Swapping side chains on a minibinder for thioredoxin

The target is thioredoxin from Anoxynatronum: MSLTEIHTMESLETVLQTEKRVLLYIGDADCAVCRSTKPRIQTMMKSYPLWAGVEASAQKTPDIAGQYLVFSIPAVLMFVEGKEIFRSARFLDFQQIQQVFQRQMMQEE

The starting binder is an 80-residue miniprotein: MVEFEVLRRENRVIAKYDLPGGGFLLLRFDKETKYLSFAIVYDEEEVDGDFRPIGRIKVKDEKEFLEKAQKIIEAFLEQQ

The predicted pose of the binder on its target:
Amino acid sequence: MSLTEIHTMESLETVLQTEKRVLLYIGDADCAVCRSTKPRIQTMMKSYPLWAGVEASAQKTPDIAGQYLVFSIPAVLMFVEGKEIFRSARFLDFQQIQQVFQRQMMQEE
Amino acid sequence: MVEFEVLRRENRVIAKYDLPGGGFLLLRFDKETKYLSFAIVYDEEEVDGDFRPIGRIKVKDEKEFLEKAQKIIEAFLEQQ
Repeated sequence: MSLTEIHTMESLETVLQTEKRVLLYIGDADCAVCRSTKPRIQTMMKSYPLWAGVEASAQKTPDIAGQYLVFSIPAVLMFVEGKEIFRSARFLDFQQIQQVFQRQMMQEE
Repeated sequence: MVEFEVLRRENRVIAKYDLPGGGFLLLRFDKETKYLSFAIVYDEEEVDGDFRPIGRIKVKDEKEFLEKAQKIIEAFLEQQ
């Protein structure tokens, strides 16, 4: 599953208003850790198709990291109904990210 | 209340917060663009030179910059 590229703060705000469940990945092309962690996020999201996945570049769109107070990349922020419910940065906690996905899937029922 | 060093230049104000283990959180206010930019940096030459911000926020003046710098440093410490 590819992540939709977001290039402006306005585009991110539109996604958060129109999609119930959003995962935002923030990274950069010259980030070595991002090269391994982004594919892991993409693979994980294949099991959770109700989540919309978006990505932003910290260097190209620093307004996004500024708005959400992100200090390290890679970063994952997860939103439900436009509200941030979880974040992990620098050393991504894939077990907790998985648990957030699972908890939100159960709450739909 | 966190304490940080303030450096004033002709066209910018800089807030510098030293990190345990080295490096610092650098916040820079540009008086022309009205942007507060921040990043974690390790090179002293980046204090007054080019640095690549990870985050950026619009602020109105130096007073708001210093107030926001306080809040940003506090948020950084809470995320550690």

The site runs along a target helix bearing P62, D63 and G66 and into the loop from L69 to I73. Several hydrophobic binder side chains gather around target F71, while target D30, Q59 and R87 offer polar partners. Structures and outcomes here are computed rather than measured, with each effect drawn from comparing predicted interfaces.

Each design is made from the baseline, the best binder so far. From here on, residues belong to the binder unless marked as the target's.

The first design pairs F38→W with P53→V. F38, on a strand, rests against target G66 and F71, while loop residue P53 has no steady contact. Scoring places the pair far above the baseline in predicted binding, and both swaps are kept. W38 adds contact with target L69 and hydrogen-bonds to the backbone of target V70, while V53 only brushes the surface. Tryptophan's larger ring and NH donor may explain the gain, though the swaps are not tested separately.

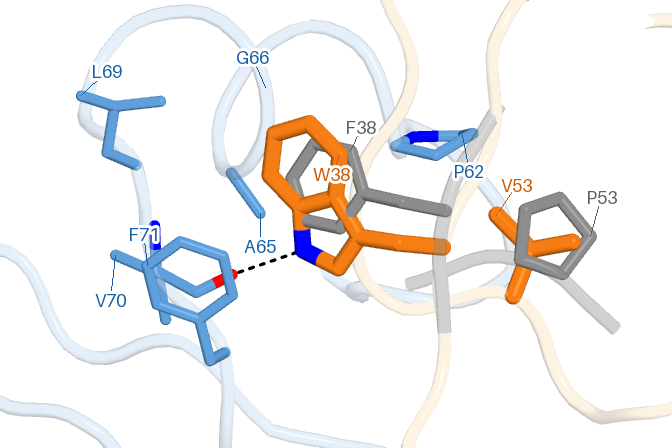
F38→W and P53→V near target P62, G66, L69, V70 and F71, with old side chains gray, new ones orange and target residues blue. Here and below, any dashes link polar atoms that lie close in one sampled model; a bond that most other predictions lack is treated as absent in the text.

Next come L25→F and I54→V, both on strands. L25 grazes target F71, and I54 sits against it. According to the structural model, the pair decreases binding, so the baseline stands. Both new residues contact target F71, as does A75, so the contacts do not explain the loss.

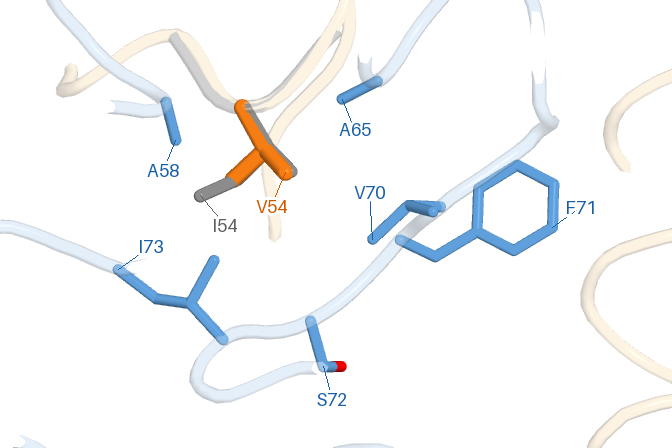
I54→V beside target V70, F71, S72 and I73.

R52→K changes a loop residue that forms a salt bridge with target D30 and a hydrogen bond with target Q59. The prediction is an improvement, and this becomes the baseline. Lysine keeps the salt bridge and still lies against target Q59, without the hydrogen bond. Its smaller charged group may fit better here, but no new contact accounts for the gain.

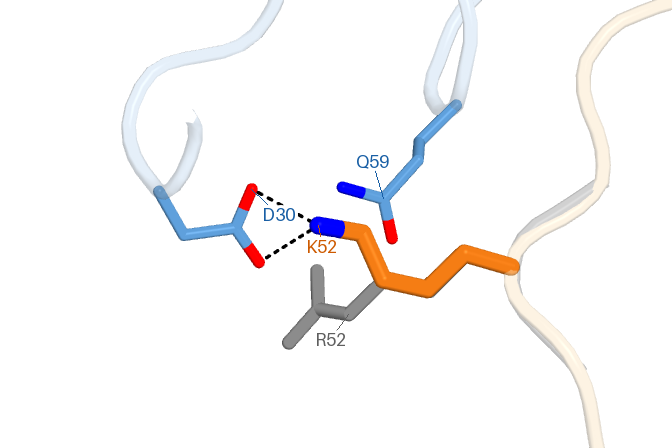
R52→K with target D30 and Q59.

Y42→E and Q79→F arrive together. Loop residue Y42 hydrogen-bonds to target R90, and helix residue Q79 to target R87 and the backbone of target L69. Predicted binding falls below the baseline, and neither swap is kept. E42 finds no steady partner, despite a charge that could suit arginine. F79 still touches target F71 and R87 but cannot make glutamine's hydrogen bonds. Either loss could matter.

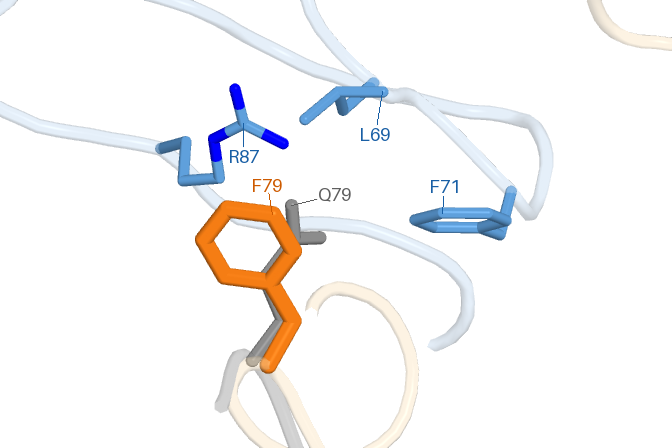
Q79→F among target L69, F71 and R87.

The next design combines P20→E, I40→D and I54→V. In the loops, P20 has no steady contact and I40 skims target F71 and S72, while I54 leans on target F71 and I73. The model predicts a large increase in binding, and all three swaps join the baseline.

D40 hydrogen-bonds to target S72 and the backbone of target I73, and forms a salt bridge with target R90. Next door, V41 gains a backbone-to-backbone hydrogen bond with target F71, and Y42 settles against target S72. E20 makes no steady contact and V54 only light ones, so aspartate anchoring the loop is the likeliest explanation, though this design cannot isolate it.

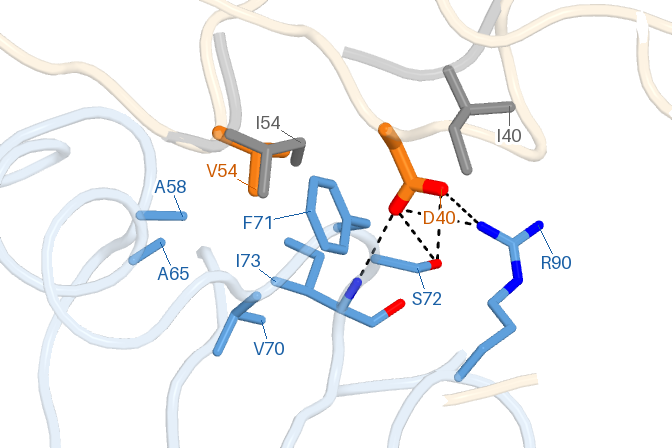
I40→D and I54→V near target F71, S72, I73 and R90.

Further along that loop are Y42→W and D43→E. Y42 touches target S72, R90 and F91, and D43 pairs with the charge of target R90. The computed result is essentially no change, so the baseline stays. W42 keeps contact with target R90 and F91, and E43 keeps the salt bridge, suggesting that these similar residues do much the same jobs.

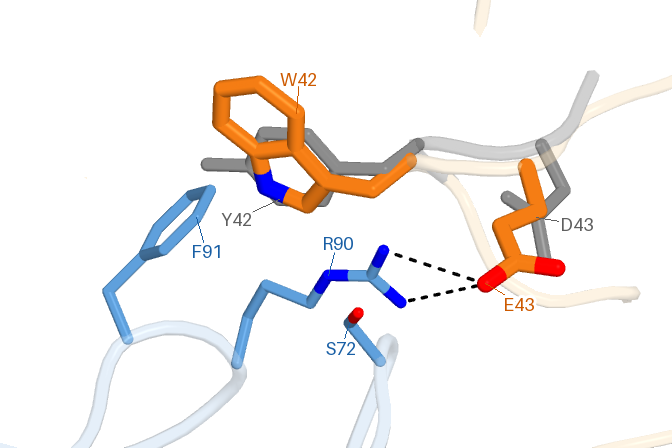
Y42→W and D43→E with target S72, R90 and F91.

D40→T and K52→R change the aspartate bonded to target S72, I73 and R90 and the lysine paired with target D30. Scoring puts predicted binding far below the baseline, and both are dropped. T40 merely grazes target F71, and V41 loses its backbone bond. R52 reaches both target D28 and D30, yet lysine was already preferred there, so both swaps may contribute.

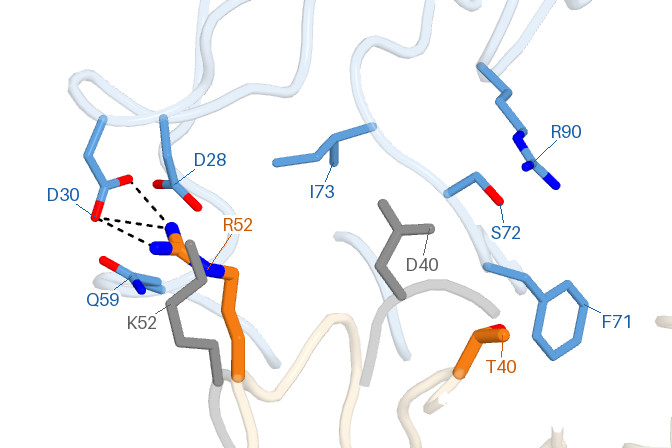
D40→T and K52→R near target D28, D30, S72, I73 and R90.

V41→T is tried with Q79→F. V41 bonds to the backbone of target F71, and Q79 to that of target L69. In the model, binding drops sharply, and the baseline holds. T41 has no steady contact, F79 touches only target F71, and D40 loses its bond to target I73. The more polar threonine may unsettle the loop, but its effect cannot be separated from that of F79.

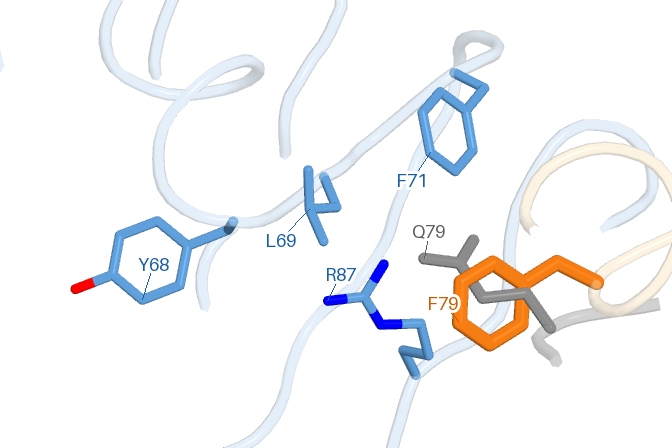
Q79→F beside target Y68, L69, F71 and R87.

D40→Y, on its own, puts an aromatic ring where aspartate meets target S72, I73 and R90. The prediction is a large step back, and the swap is discarded. Y40 touches target F71 and bonds to its backbone, but aspartate's interactions vanish, along with the hydrogen bonds from W38 and V41 to the target's backbone. A bulky neutral residue apparently cannot support the same network.

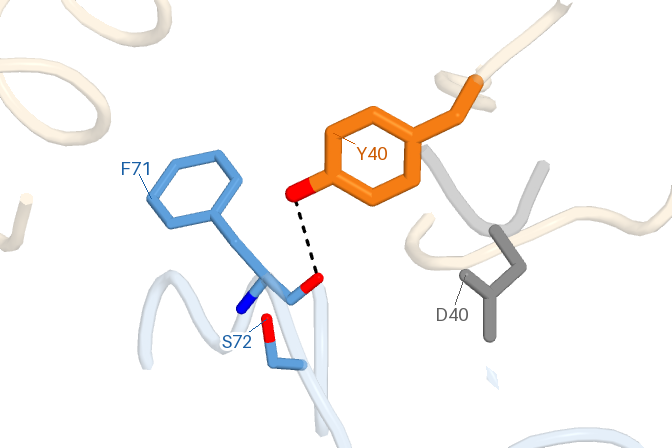
D40→Y near target F71 and S72, with the old binder laid onto the new pose.

V53→A and R56→E act near the target's helix. V53 now rests on target Q59 and P62, while strand residue R56 shares a backbone hydrogen bond with target P62 and a salt bridge with target D63. The pair ranks far below the baseline in predicted binding and is set aside. The model cannot place this binder reliably. Repulsion between E56 and target D63 is plausible, as is lost packing from the smaller alanine.

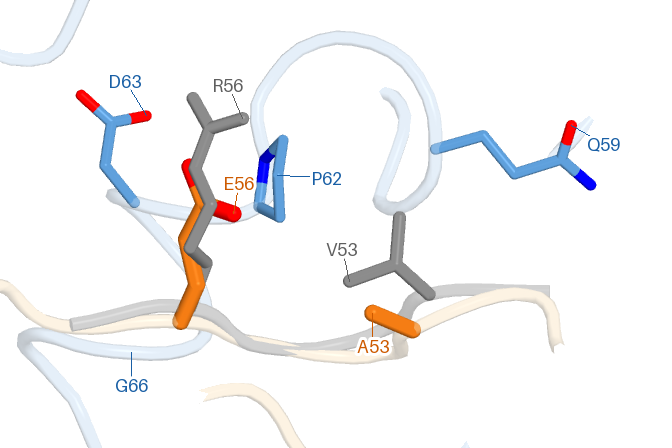
V53→A and R56→E with target Q59, P62, D63 and G66.

G55→L adds a side chain to a strand position that lightly touches target P62, A65 and G66. According to the model, binding weakens greatly, so glycine stays. No trustworthy arrangement of the complex emerges. The strand probably runs too close to the target's helix to leave room for leucine.

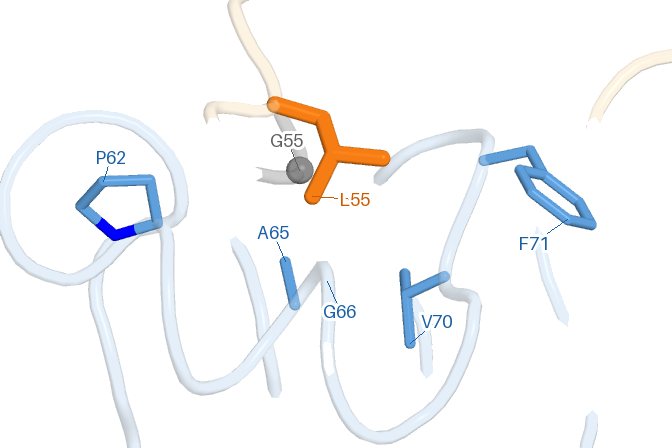
G55→L near target P62, A65 and G66.

Another design combines D40→G, V53→Y and I57→Y. D40 engages target S72, I73 and R90, V53 meets target Q59 and P62, and strand residue I57 covers target G66. The computed outcome is a large regression, and none is kept. Y53 shifts to target A58 and Y57 adds a bond to the backbone of target G66, but G40 and V41 lose their hold. Removing the aspartate is a likely cause, though the tyrosines may contribute.

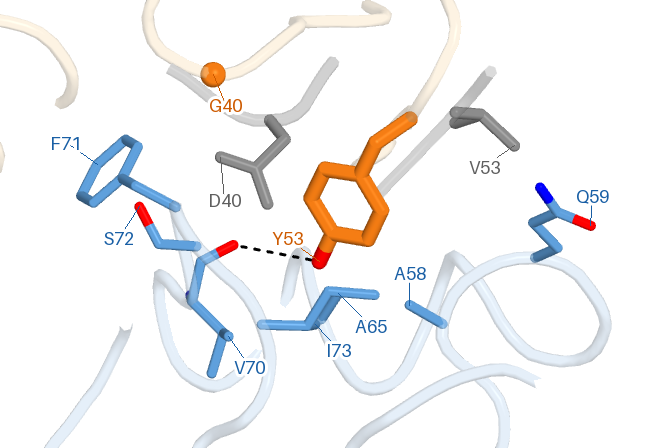
D40→G and V53→Y near target A58, Q59, S72 and I73.

F76→H changes a helix residue that lies against target F71. Scoring places it far below the baseline in predicted binding, so phenylalanine remains. H76 still touches target F71, but V41 loses its contacts with that residue and Y42 leaves target S72. The smaller, more polar ring may weaken a hydrophobic cluster that helps position the binder's loop.

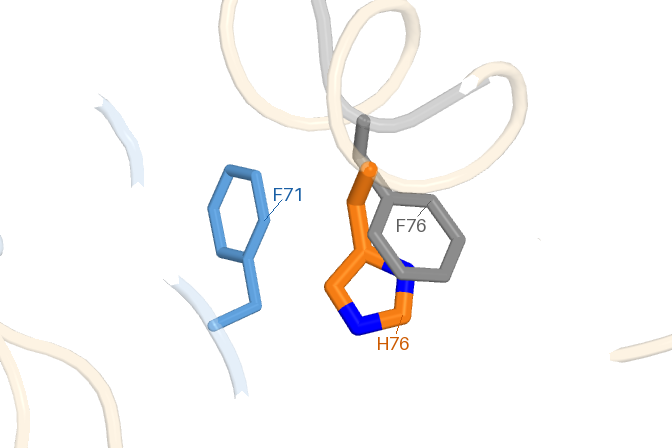
F76→H beside target F71.

D40→H and I57→N replace the partner of target S72, I73 and R90 and the residue over target G66. The model predicts much weaker binding, and the baseline is unchanged. The binder's placement is too uncertain to read contacts from. Losing the negative charge at 40, the hydrophobic surface at 57, or both could be responsible.

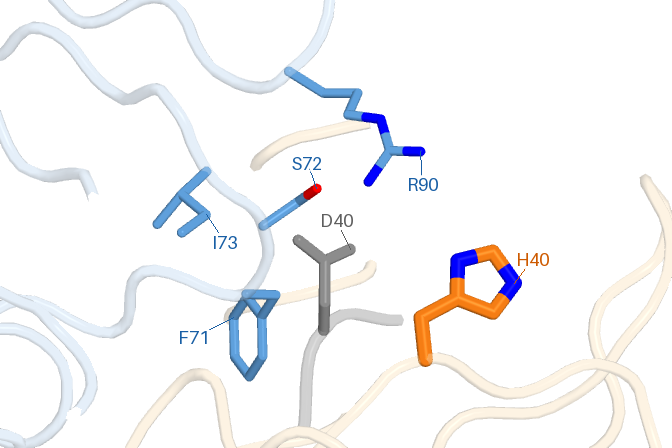
D40→H near target F71, S72, I73 and R90, with the variant laid onto the earlier design's pose.

V54→L enlarges a side chain that only brushes its surroundings, including target A58, F71 and I73. The prediction is about the same as the baseline, which keeps valine. L54 makes fuller contact with those residues and with target S72, suggesting that filling this space adds little.

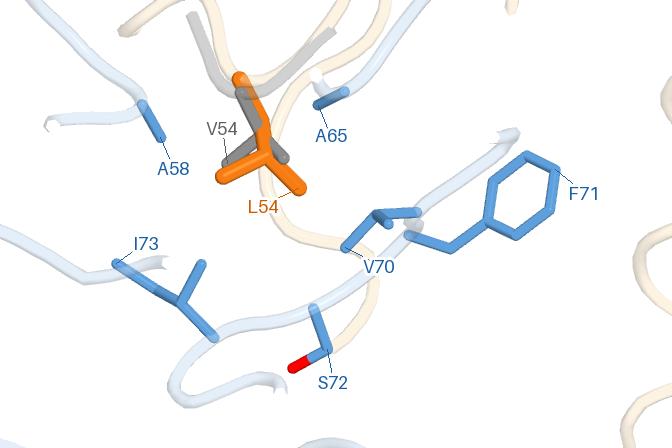
V54→L among target A58, F71, S72 and I73.

L25→S comes with D43→E. L25 grazes target F71, and D43 forms a salt bridge with target R90. Predicted binding lands below the baseline, and the pair is dropped. E43 preserves the bridge, while S25 has no steady contact. Since D43→E was tolerated alongside Y42→W, serine is the likelier cause, perhaps because leucine supports the hydrophobic residues around it.

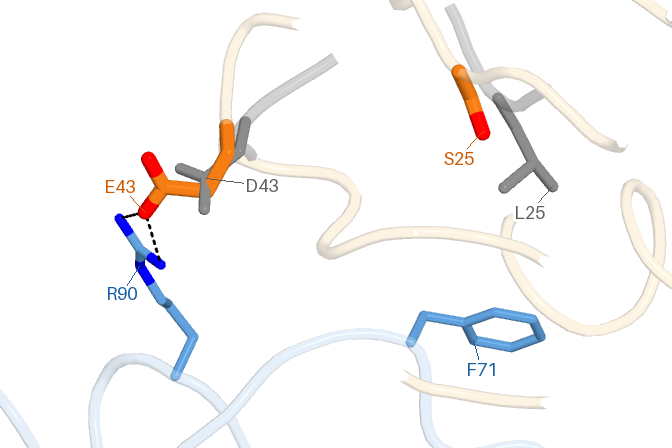
L25→S and D43→E with target F71 and R90.

A75→I enlarges a helix residue in light contact with target L69. According to the model, binding is essentially unaffected, and alanine stays. I75 sits more fully against target L69, while Q79 loses contact with target R87, so the two changes may offset each other.

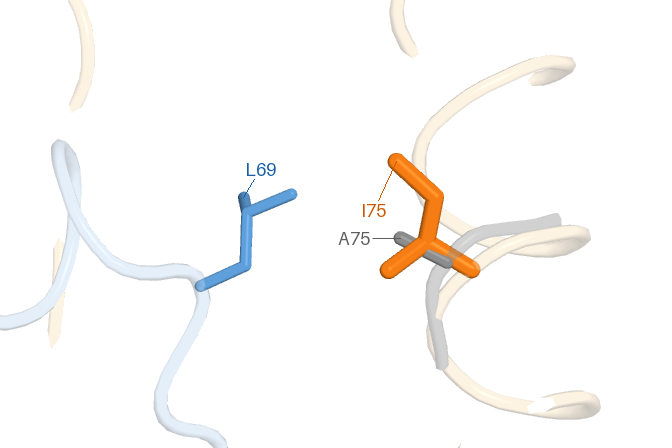
A75→I beside target L69.

D40→T is now tried alone, replacing the residue bonded to target S72, I73 and R90. The predicted result is a large regression, and aspartate is retained. T40 has no steady contact, V41 loses its backbone bond, and Y42 leaves target S72. Threonine is therefore costly even without K52→R, probably because, like tyrosine, glycine and histidine, it lacks the carboxylate that holds this loop to the target.

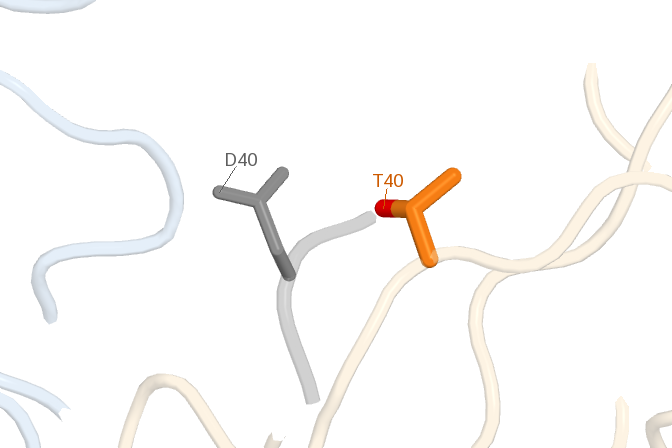
D40→T, with the old binder laid onto the new pose.

The best design overall carries P20→E, F38→W, I40→D, R52→K, P53→V and I54→V. Its interface is modelled with confidence, and it is predicted to bind far better than the start.

Its sequence is: MVEFEVLRRENRVIAKYDLEGGGFLLLRFDKETKYLSWADVYDEEEVDGDFKVVGRIKVKDEKEFLEKAQKIIEAFLEQQ

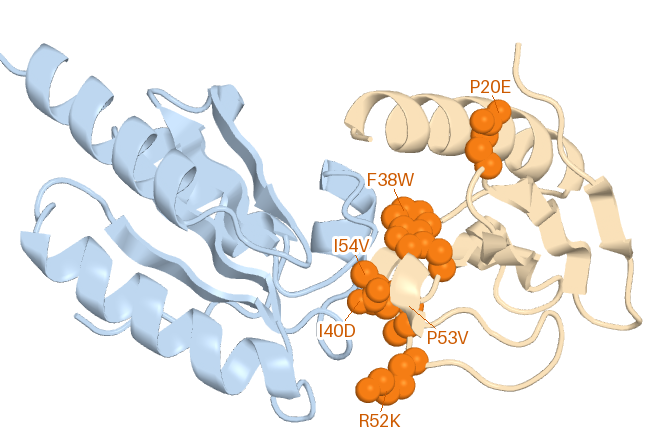
The whole final complex, with the target pale blue, the binder pale orange and side chains that differ from the start as orange spheres.

The predictions favor a binder that surrounds target F71 with hydrophobic side chains and hydrogen-bonds to the backbone of the same loop. W38, V41, I72 and F76 supply the packing, while W38, V41 and Q79 supply bonds to that backbone. The best-supported preference is for aspartate at 40, whose short, negatively charged side chain links target S72, I73 and R90.

Around that center, the favored design matches charges, with an acidic residue at 43 for target R90, lysine at 52 for target D30 and arginine at 56 for target D63. It also keeps an aromatic ring at 42, and glycine at 55 between hydrophobic residues at 53 and 57. Extra bulk at 54 or 75 brings no predicted gain. The clearest things to avoid are replacing D40, crowding position 55 and putting histidine at 76. Reversing the charge at 56, placing polar residues at 25, 41 or 57, and giving up glutamine at 79 also look unfavorable, though those swaps appear only in combination with others.